Client: My target is a PhnB-like domain-containing protein. The site mixes exposed methionines and aromatic rings with charged side chains, so how does a minibinder cover the greasy parts while accommodating the charges?

Target sequence: MTLAKNTVCIWYDRDAEEAARFYSTVFPDTELKAVHRAPSDYPAGKAGDVLTVDFTVAGIPCIGLNGGPAFKHSEAFSFQIATEDQEETDRYWNAIVGNGGQESACGWCKDKWGINWQITPSTLTEAMAAGGEEAKRAFEAMMEMGKIDVARIDAARRG

Starting binder: YRIRDPRKAQILLGVMMSLGRPAMLEIKALRESGKYSPEEVARIKEQKRQALLVVLEEGVKALSQ

In silico complex, binder last:
């Protein structure tokens, strides 16, 4: 069996399986692949408890590790998820924030387990590529937002 | 200047979002502290906005090659 060269290992207190299943209801190319149980007692749990899960997030291979309460997540790591339009943006944002998460600014939000997400509609990427006043106006509009409002970005791009 | 490579544009967007968020959270905290007048908060916000716009402008220029 050939393993992926690069896999993101994500620390959870005890809810890695729940988190992976949640992500699979939200994002494309995201699925729970395997659940691995502890063969013996360990510091954060007991034999038979879910120890790790294998899953994908938008095609990126991940391992969720139920490592206990020792570590907390921060903005130092985030997933940046591209979206095509407002409907897709709303779907991802509302799922994260509405299921134990927390909104933030400039397209950032945080999920129930503390993982950070950036929900980034393609109109923002296009604005950055355009440069000049279009990019500046789009950025200024974004700074006033939490969840990105595509129509307001598009209007800002036009001037 | 325009950025021709979509990957580079996506990277610049990520940088700008990462800088914008803490700037706006700081402004929110200043407002809620009660220690600053609305005029003072607006001035600080404008200073941050201008600094971020410089980063954006230079980023587009640098990545437009």
């Amino acid at each position: 069996m050939t393993l992926a060269k690069n896999t993101v290992c994500i620390w959870y207190d005890r809810d890695a399986e729940e988190a992976a299943r949640f992500y699979s209801t939200v994002f494309p190319d995201t699925e729970l692949k395997a659940v691995h149980r502890a063969p013996s007692d360990y510091p954060a749990g007991k034999a038979g408890d879910v120890l790790t899960v294998d899953f994908t997030v938008a095609g990126i291979p991940c391992i969720g590790l139920n490592g206990g309460p020792a570590f907390k997540h921060s903005e130092a790591f985030s997933f940046q998820i591209a979206t095509e339009d407002q409907e897709e943006t709303d779907r991802y944002w509302n799922a994260i924030v509405g299921n134990g998460g927390q909104e933030s600014a400039c397209g950032w939000c945080k999920d129930k387990w503390g993982i950070n997400w950036q929900i980034t509609p393609s109109t923002l990427t296009e604005a950055m590529a355009a440069g000049g006043e279009e990019a500046k106006r789009a950025f200024e509009a974004m700074m006033e937002m939490g969840k990105i409002d595509v129509a307001r970005i598009d209007a800002a791009r036009r001037g | 200047y325009r950025i021709r490579d979509p990957r580079k544009a996506q990277i610049l967007l990520g940088v700008m979002m990462s800088l914008g968020r803490p700037a706006m959270l700081e402004i929110k905290a200043l407002r809620e502290s009660g220690k600053y007048s609305p005029e003072e908060v607006a001035r600080i916000k404008e200073q941050k906005r201008q600094a971020l716009l410089v980063v954006l402008e230079e980023g587009v220029k640098a990545l437009s090659q």

Consultant: Mainly with two helices, in the starting model. All structures and outcomes here are computed, with no experimental check. The binder ends at residue 65, so higher numbers belong to the target.

Client: Binder Y1 grazes target A130, R49 forms a salt bridge with E140, and V54 has no steady contact. What's the predicted binding outcome of Y1G, R49K and V54A?

Consultant: No meaningful shift, so the starting design remains the running best. K49 lies against E140 and M143 without the salt bridge, which suggests that pairing is dispensable.

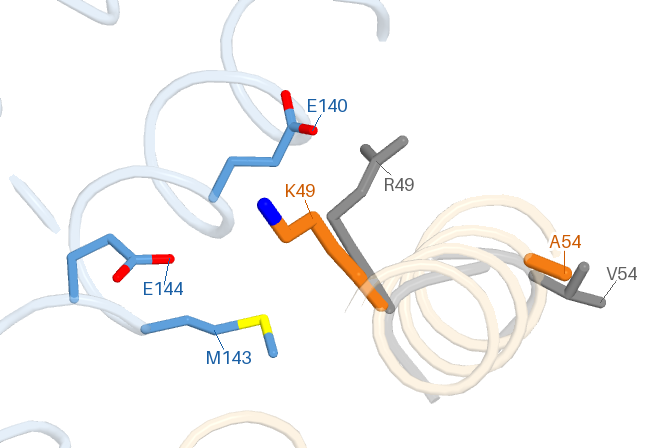
R49K and V54A with target E140, M143 and E144; in close-ups, old side chains are gray, new ones orange and target residues blue. Only one of the repeated predictions is pictured each time, with dashes for its possible hydrogen bonds; the discussion ignores those that don't recur across predictions.

Client: L13 nestles against target T120, L124, T125 and M128, while L53 and E57 both meet K136. What do L13M, L53F and E57D do to predicted affinity?

Consultant: They reduce it. M13 keeps its partners, D57 keeps a salt bridge to K136, and F53 adds F139, but binder L56 loses F139. The new ring may displace its neighbour.

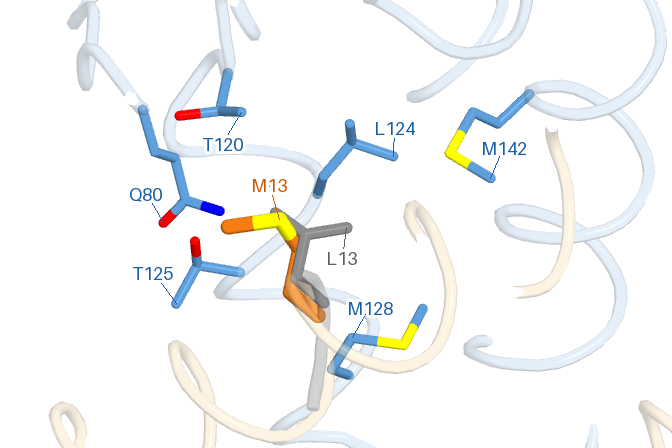
L13M with target T120, L124, T125 and M128.

Client: R2 brushes target A129 and A130. M17 touches G107, Q118, T120 and M142, and its backbone hydrogen-bonds to W108. True or false: the R2K, M17L variant should bind about as well as the running best.

Consultant: False; it is predicted to bind worse. K2 rests on A130. L17 keeps M142 and the hydrogen bond, but trades the other contacts for C106. Branched leucine may lack methionine's reach.

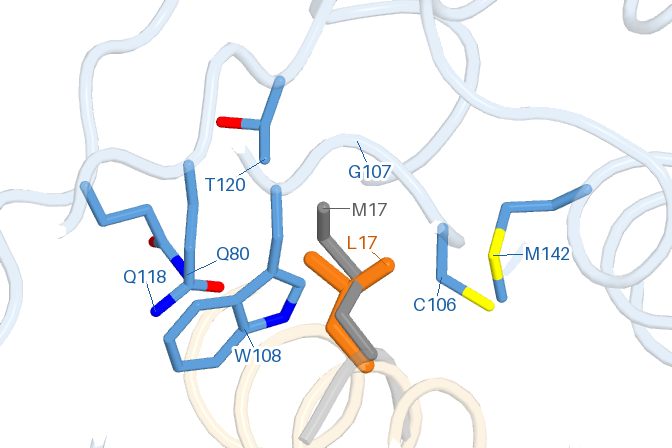
M17L with target C106, G107, Q118, T120 and M142.

Client: G14 skims target Q80 and Q118, and M16 leans on F139. R21 lies against W108, pairs with E75 and hydrogen-bonds to S104. Are G14T, M16K and R21L likely to harm binding?

Consultant: Yes, severely, with no reliable complex predicted. Placing a charge beside F139 or removing the polar group at 21 could each be costly.

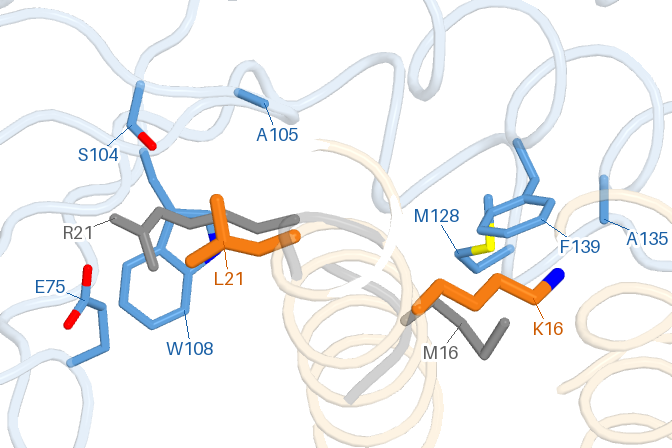
R21L and M16K with target E75, S104, W108 and F139.

Client: A9 sits against target A129, L52 against F139 and M143, and R21 by E75 and S104. What's the computed outcome of A9S, R21Y and L52F?

Consultant: A large reduction, and the binder's placement becomes uncertain. Two new rings might crowd the interface, though I can't separate the substitutions.

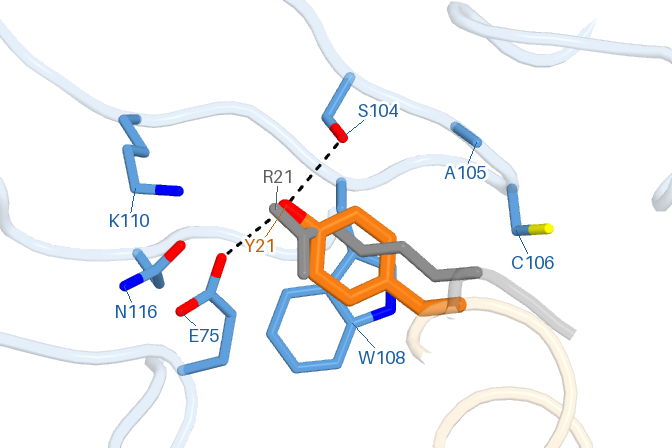
R21Y with target E75, S104 and W108.

Client: Y1 is marginal, I3 touches target A129 and shares a backbone hydrogen bond with it, and M16 meets F139. What do Y1W, I3S and M16V do to modelled affinity?

Consultant: They reduce it sharply, leaving no trustworthy arrangement. Serine and valine are smaller than what they replace, so lost nonpolar contact is plausible.

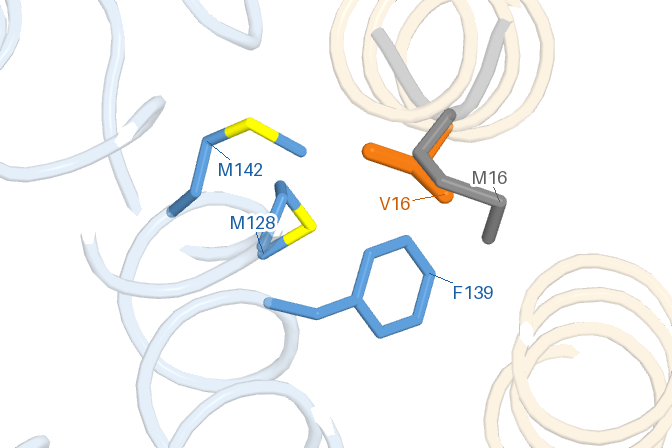
M16V with target M128, F139 and M142.

Client: I3 rests on target A129, L12 grazes M128, and M24 touches M143. I claim the I3F, L12F, M24L variant is predicted to match the running best. True?

Consultant: False; it comes out far worse. With no dependable model of the complex, crowding by the phenylalanines is only a guess.

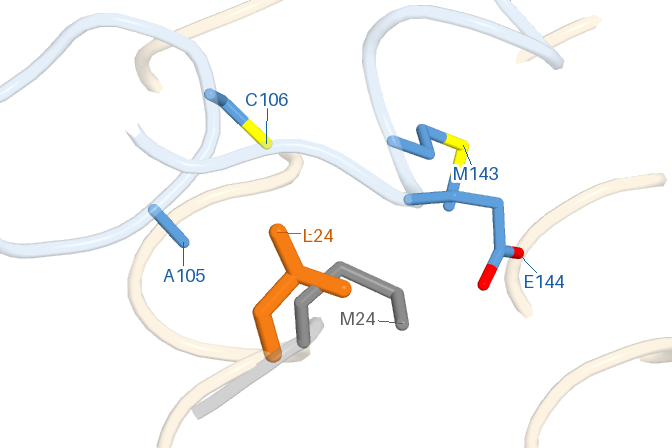
M24L, laid onto the earlier design's pose, with target A105, C106 and M143.

Client: Y1 sits loosely by target A130, and L13 fills the patch around L124 and M128. Are Y1D and L13Y likely to be harmful?

Consultant: Yes, the predicted loss is large, with no convincing fit. That largely nonpolar patch may lack room for tyrosine's ring and hydroxyl.

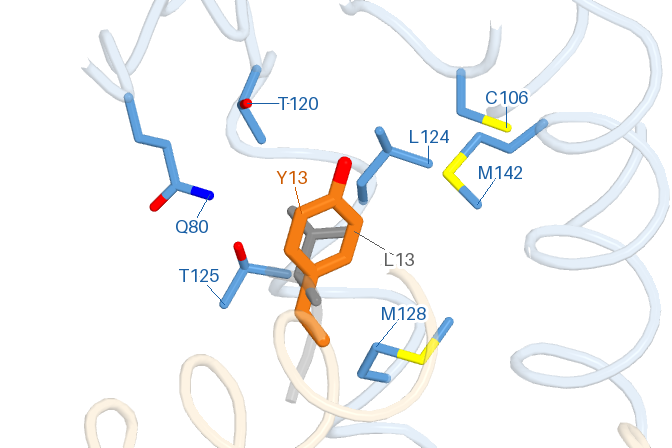
L13Y with target T120, L124, T125 and M128.

Client: P6 brushes target T125, A9 meets A129, and L56 lies across A135, K136 and F139. What binding outcome is expected from P6M, A9N and L56Q?

Consultant: A steep reduction, without a credible complex. Two nonpolar contacts become amides, which may give up water without finding hydrogen-bond partners.

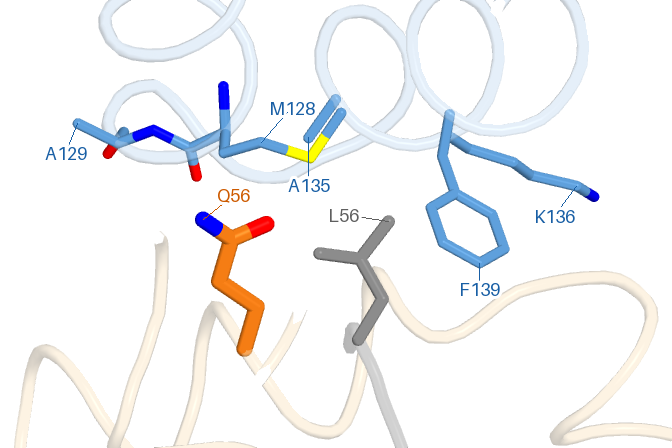
L56Q with target A135, K136 and F139.

Client: A9 touches only target A129, while M17 spans G107, Q118, T120 and M142. What do A9R and M17A do to predicted affinity?

Consultant: They lower it. R9 adds T125 and binder Y1 gains contacts, but A17 retains only M142. As with leucine, lost reach at 17 is a likely contributor.

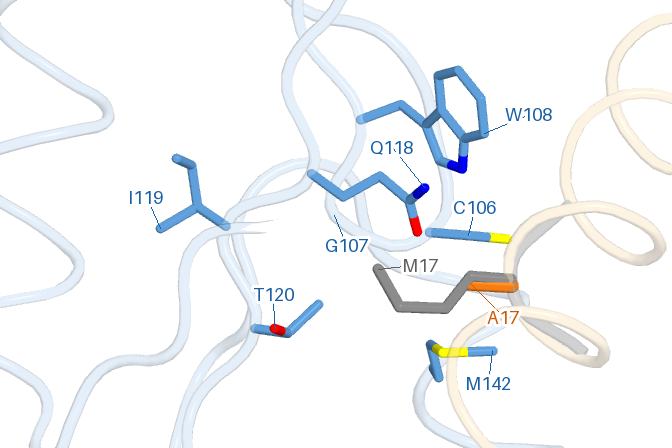
M17A with target G107, Q118, T120 and M142.

Client: I3 lies on target A129, and L52 on F139 and M143. True or false: the I3F, L52K variant should bind about like the running best.

Consultant: False; predicted binding is far worse, with no secure placement. Lysine brings charge to a greasy patch, though I3F, shared with another poor variant, is also suspect.

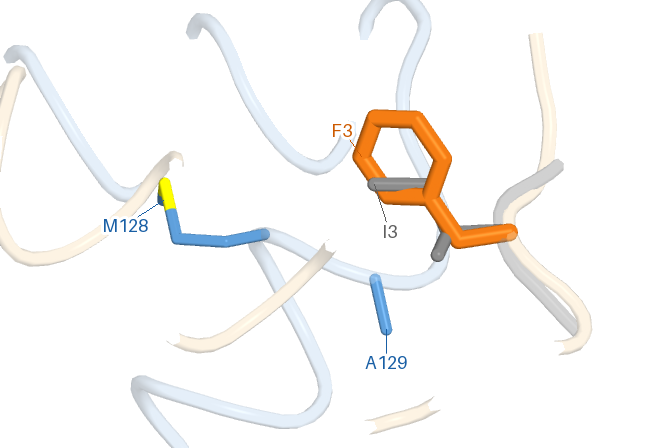
I3F with target M128 and A129.

Client: S18 only skims target W108 and Q118, and R49 pairs with E140. Are S18M and R49K likely to harm binding?

Consultant: No, a large gain is predicted, and this variant becomes the running best. M18 settles against W108, while K49 meets E140 and M143. Methionine suits a tryptophan's broad nonpolar face, and R49K appeared earlier in a neutral variant, so I suspect M18 without having it isolated.

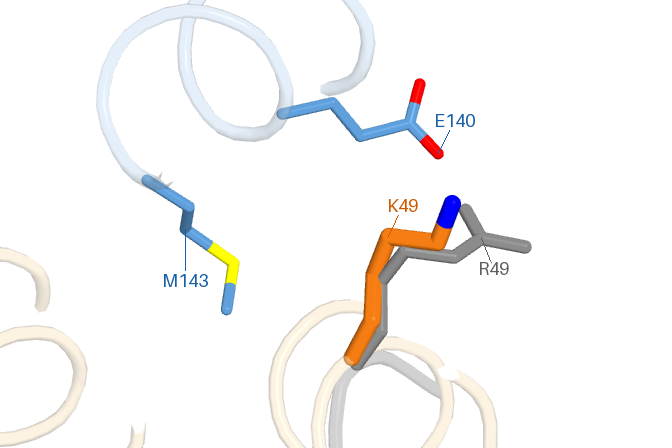
R49K with target E140 and M143.

Client: Now M18 covers target W108, and R21 still pairs with E75 and bonds to S104. What's the predicted outcome of M18S and R21H?

Consultant: A reduction, so neither is carried forward. S18 hardly reaches W108. H21 keeps the S104 hydrogen bond and touches A105 and W108, but loses the salt bridge. Either loss could matter.

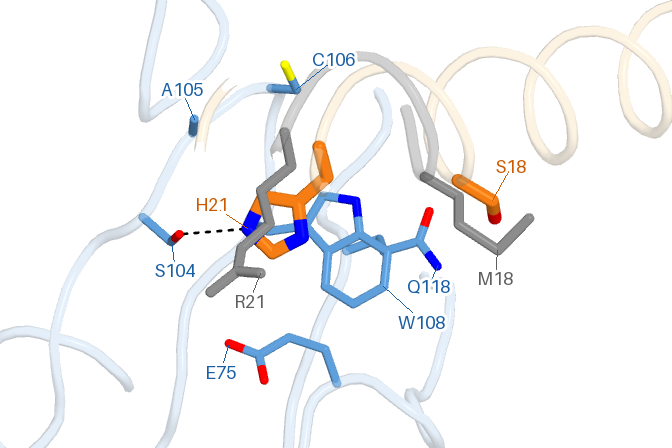
R21H and M18S with target E75, S104 and W108.

Client: Y1 grazes target A130, R21 has those same partners, and P22 has no steady contact. What do Y1H, R21H and P22R do to computed affinity?

Consultant: They raise it, giving a new running best. H21 again bonds to S104, while H1 stays peripheral and R22 makes no steady contact. Binder M24 gains A105 and L25 gains E75, though some contacts elsewhere disappear. Replacing proline may relax the first helix, but contacts alone don't explain the gain. H21 seems tolerated, which points to M18S behind the previous loss.

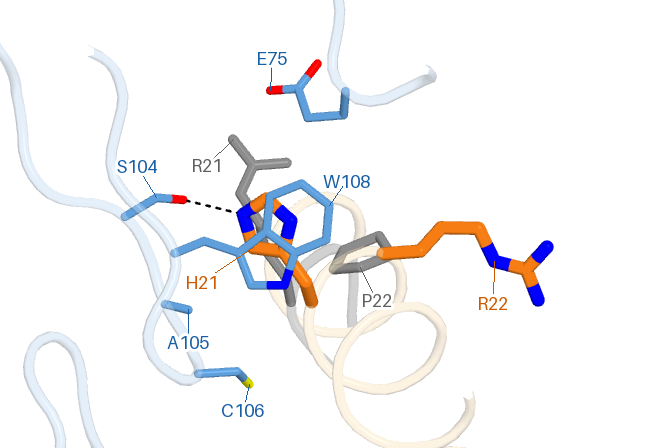
R21H and P22R with target E75, S104, A105 and W108.

Client: L12 now rests on target M128, and K49 on E140 and M143. I claim the L12V, K49F variant should bind about as well as the running best. True?

Consultant: False; it is predicted to bind worse. V12 keeps M128 and F49 adds F139, but binder L52 loses M143, L56 loses M128, and E57 sits less snugly against K136. The ring may unsettle the second helix.

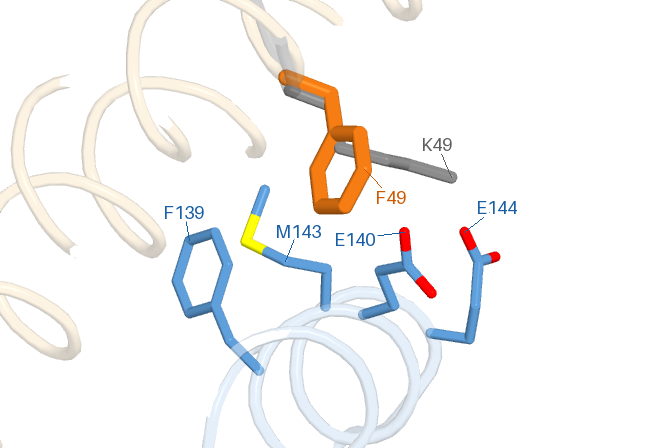
K49F with target F139, E140 and M143.

Client: M18 lies on target W108, and L56 touches M128, A135, K136 and F139. Are M18T and L56W likely to be harmful?

Consultant: Yes, predicted binding falls greatly. T18 still touches W108, but W56 exchanges F139 for G131 and G132, while binder K49 loses E140 and V60 loses G131. Tryptophan may be too bulky there, and threonine may cover W108 less fully.

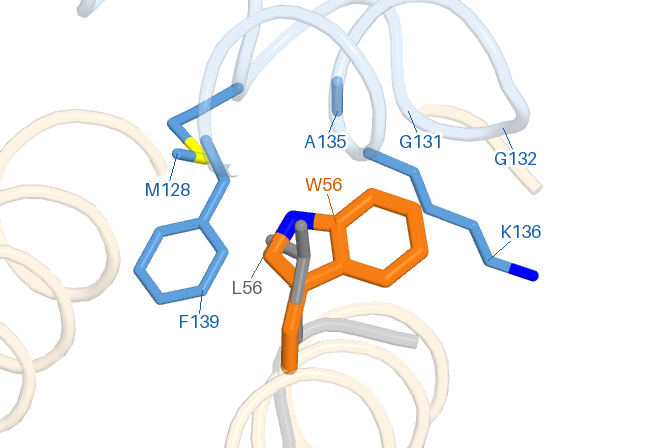
L56W with target M128, G131, G132, K136 and F139.

Client: Which design is best overall?

Consultant: The one carrying Y1H, S18M, R21H, P22R and R49K, predicted to bind far better than the start, with a confidently modelled interface.

Final binder: HRIRDPRKAQILLGVMMMLGHRAMLEIKALRESGKYSPEEVARIKEQKKQALLVVLEEGVKALSQ

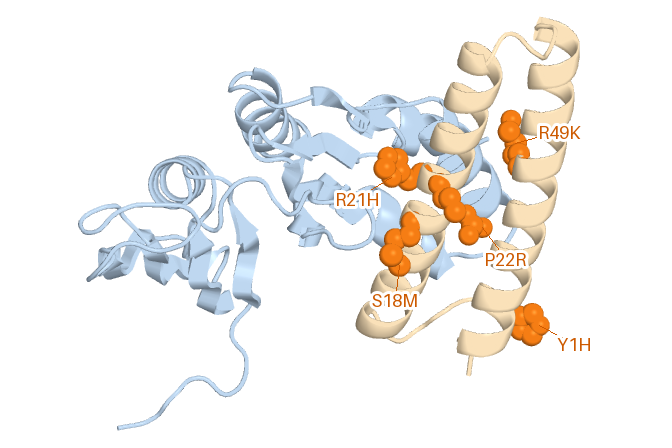
The whole final complex, target pale blue and binder pale orange, with side chains that differ from the start as orange spheres.

Client: So what does this target want from a binder?

Consultant: Every variant combines substitutions, so single-position rules are inferences. The predictions favor flexible nonpolar side chains on the first helix: M16 on target F139, M17 reaching T120 and M142, M18 on W108, and M24 on M143. Leucines at 13, 52, 53 and 56 cover the region around M128 and F139, while I3 and a small A9 meet A129.

Polar contacts complete the interface: histidine or arginine at 21 bonds to target S104, K45 pairs with E144, and E57 with K136. Lysine or arginine suits 49. The predictions argue against shortening the methionines, putting charges or amides into the greasy patches, and adding aromatic bulk at 3, 13, 49, 52, 53 or 56.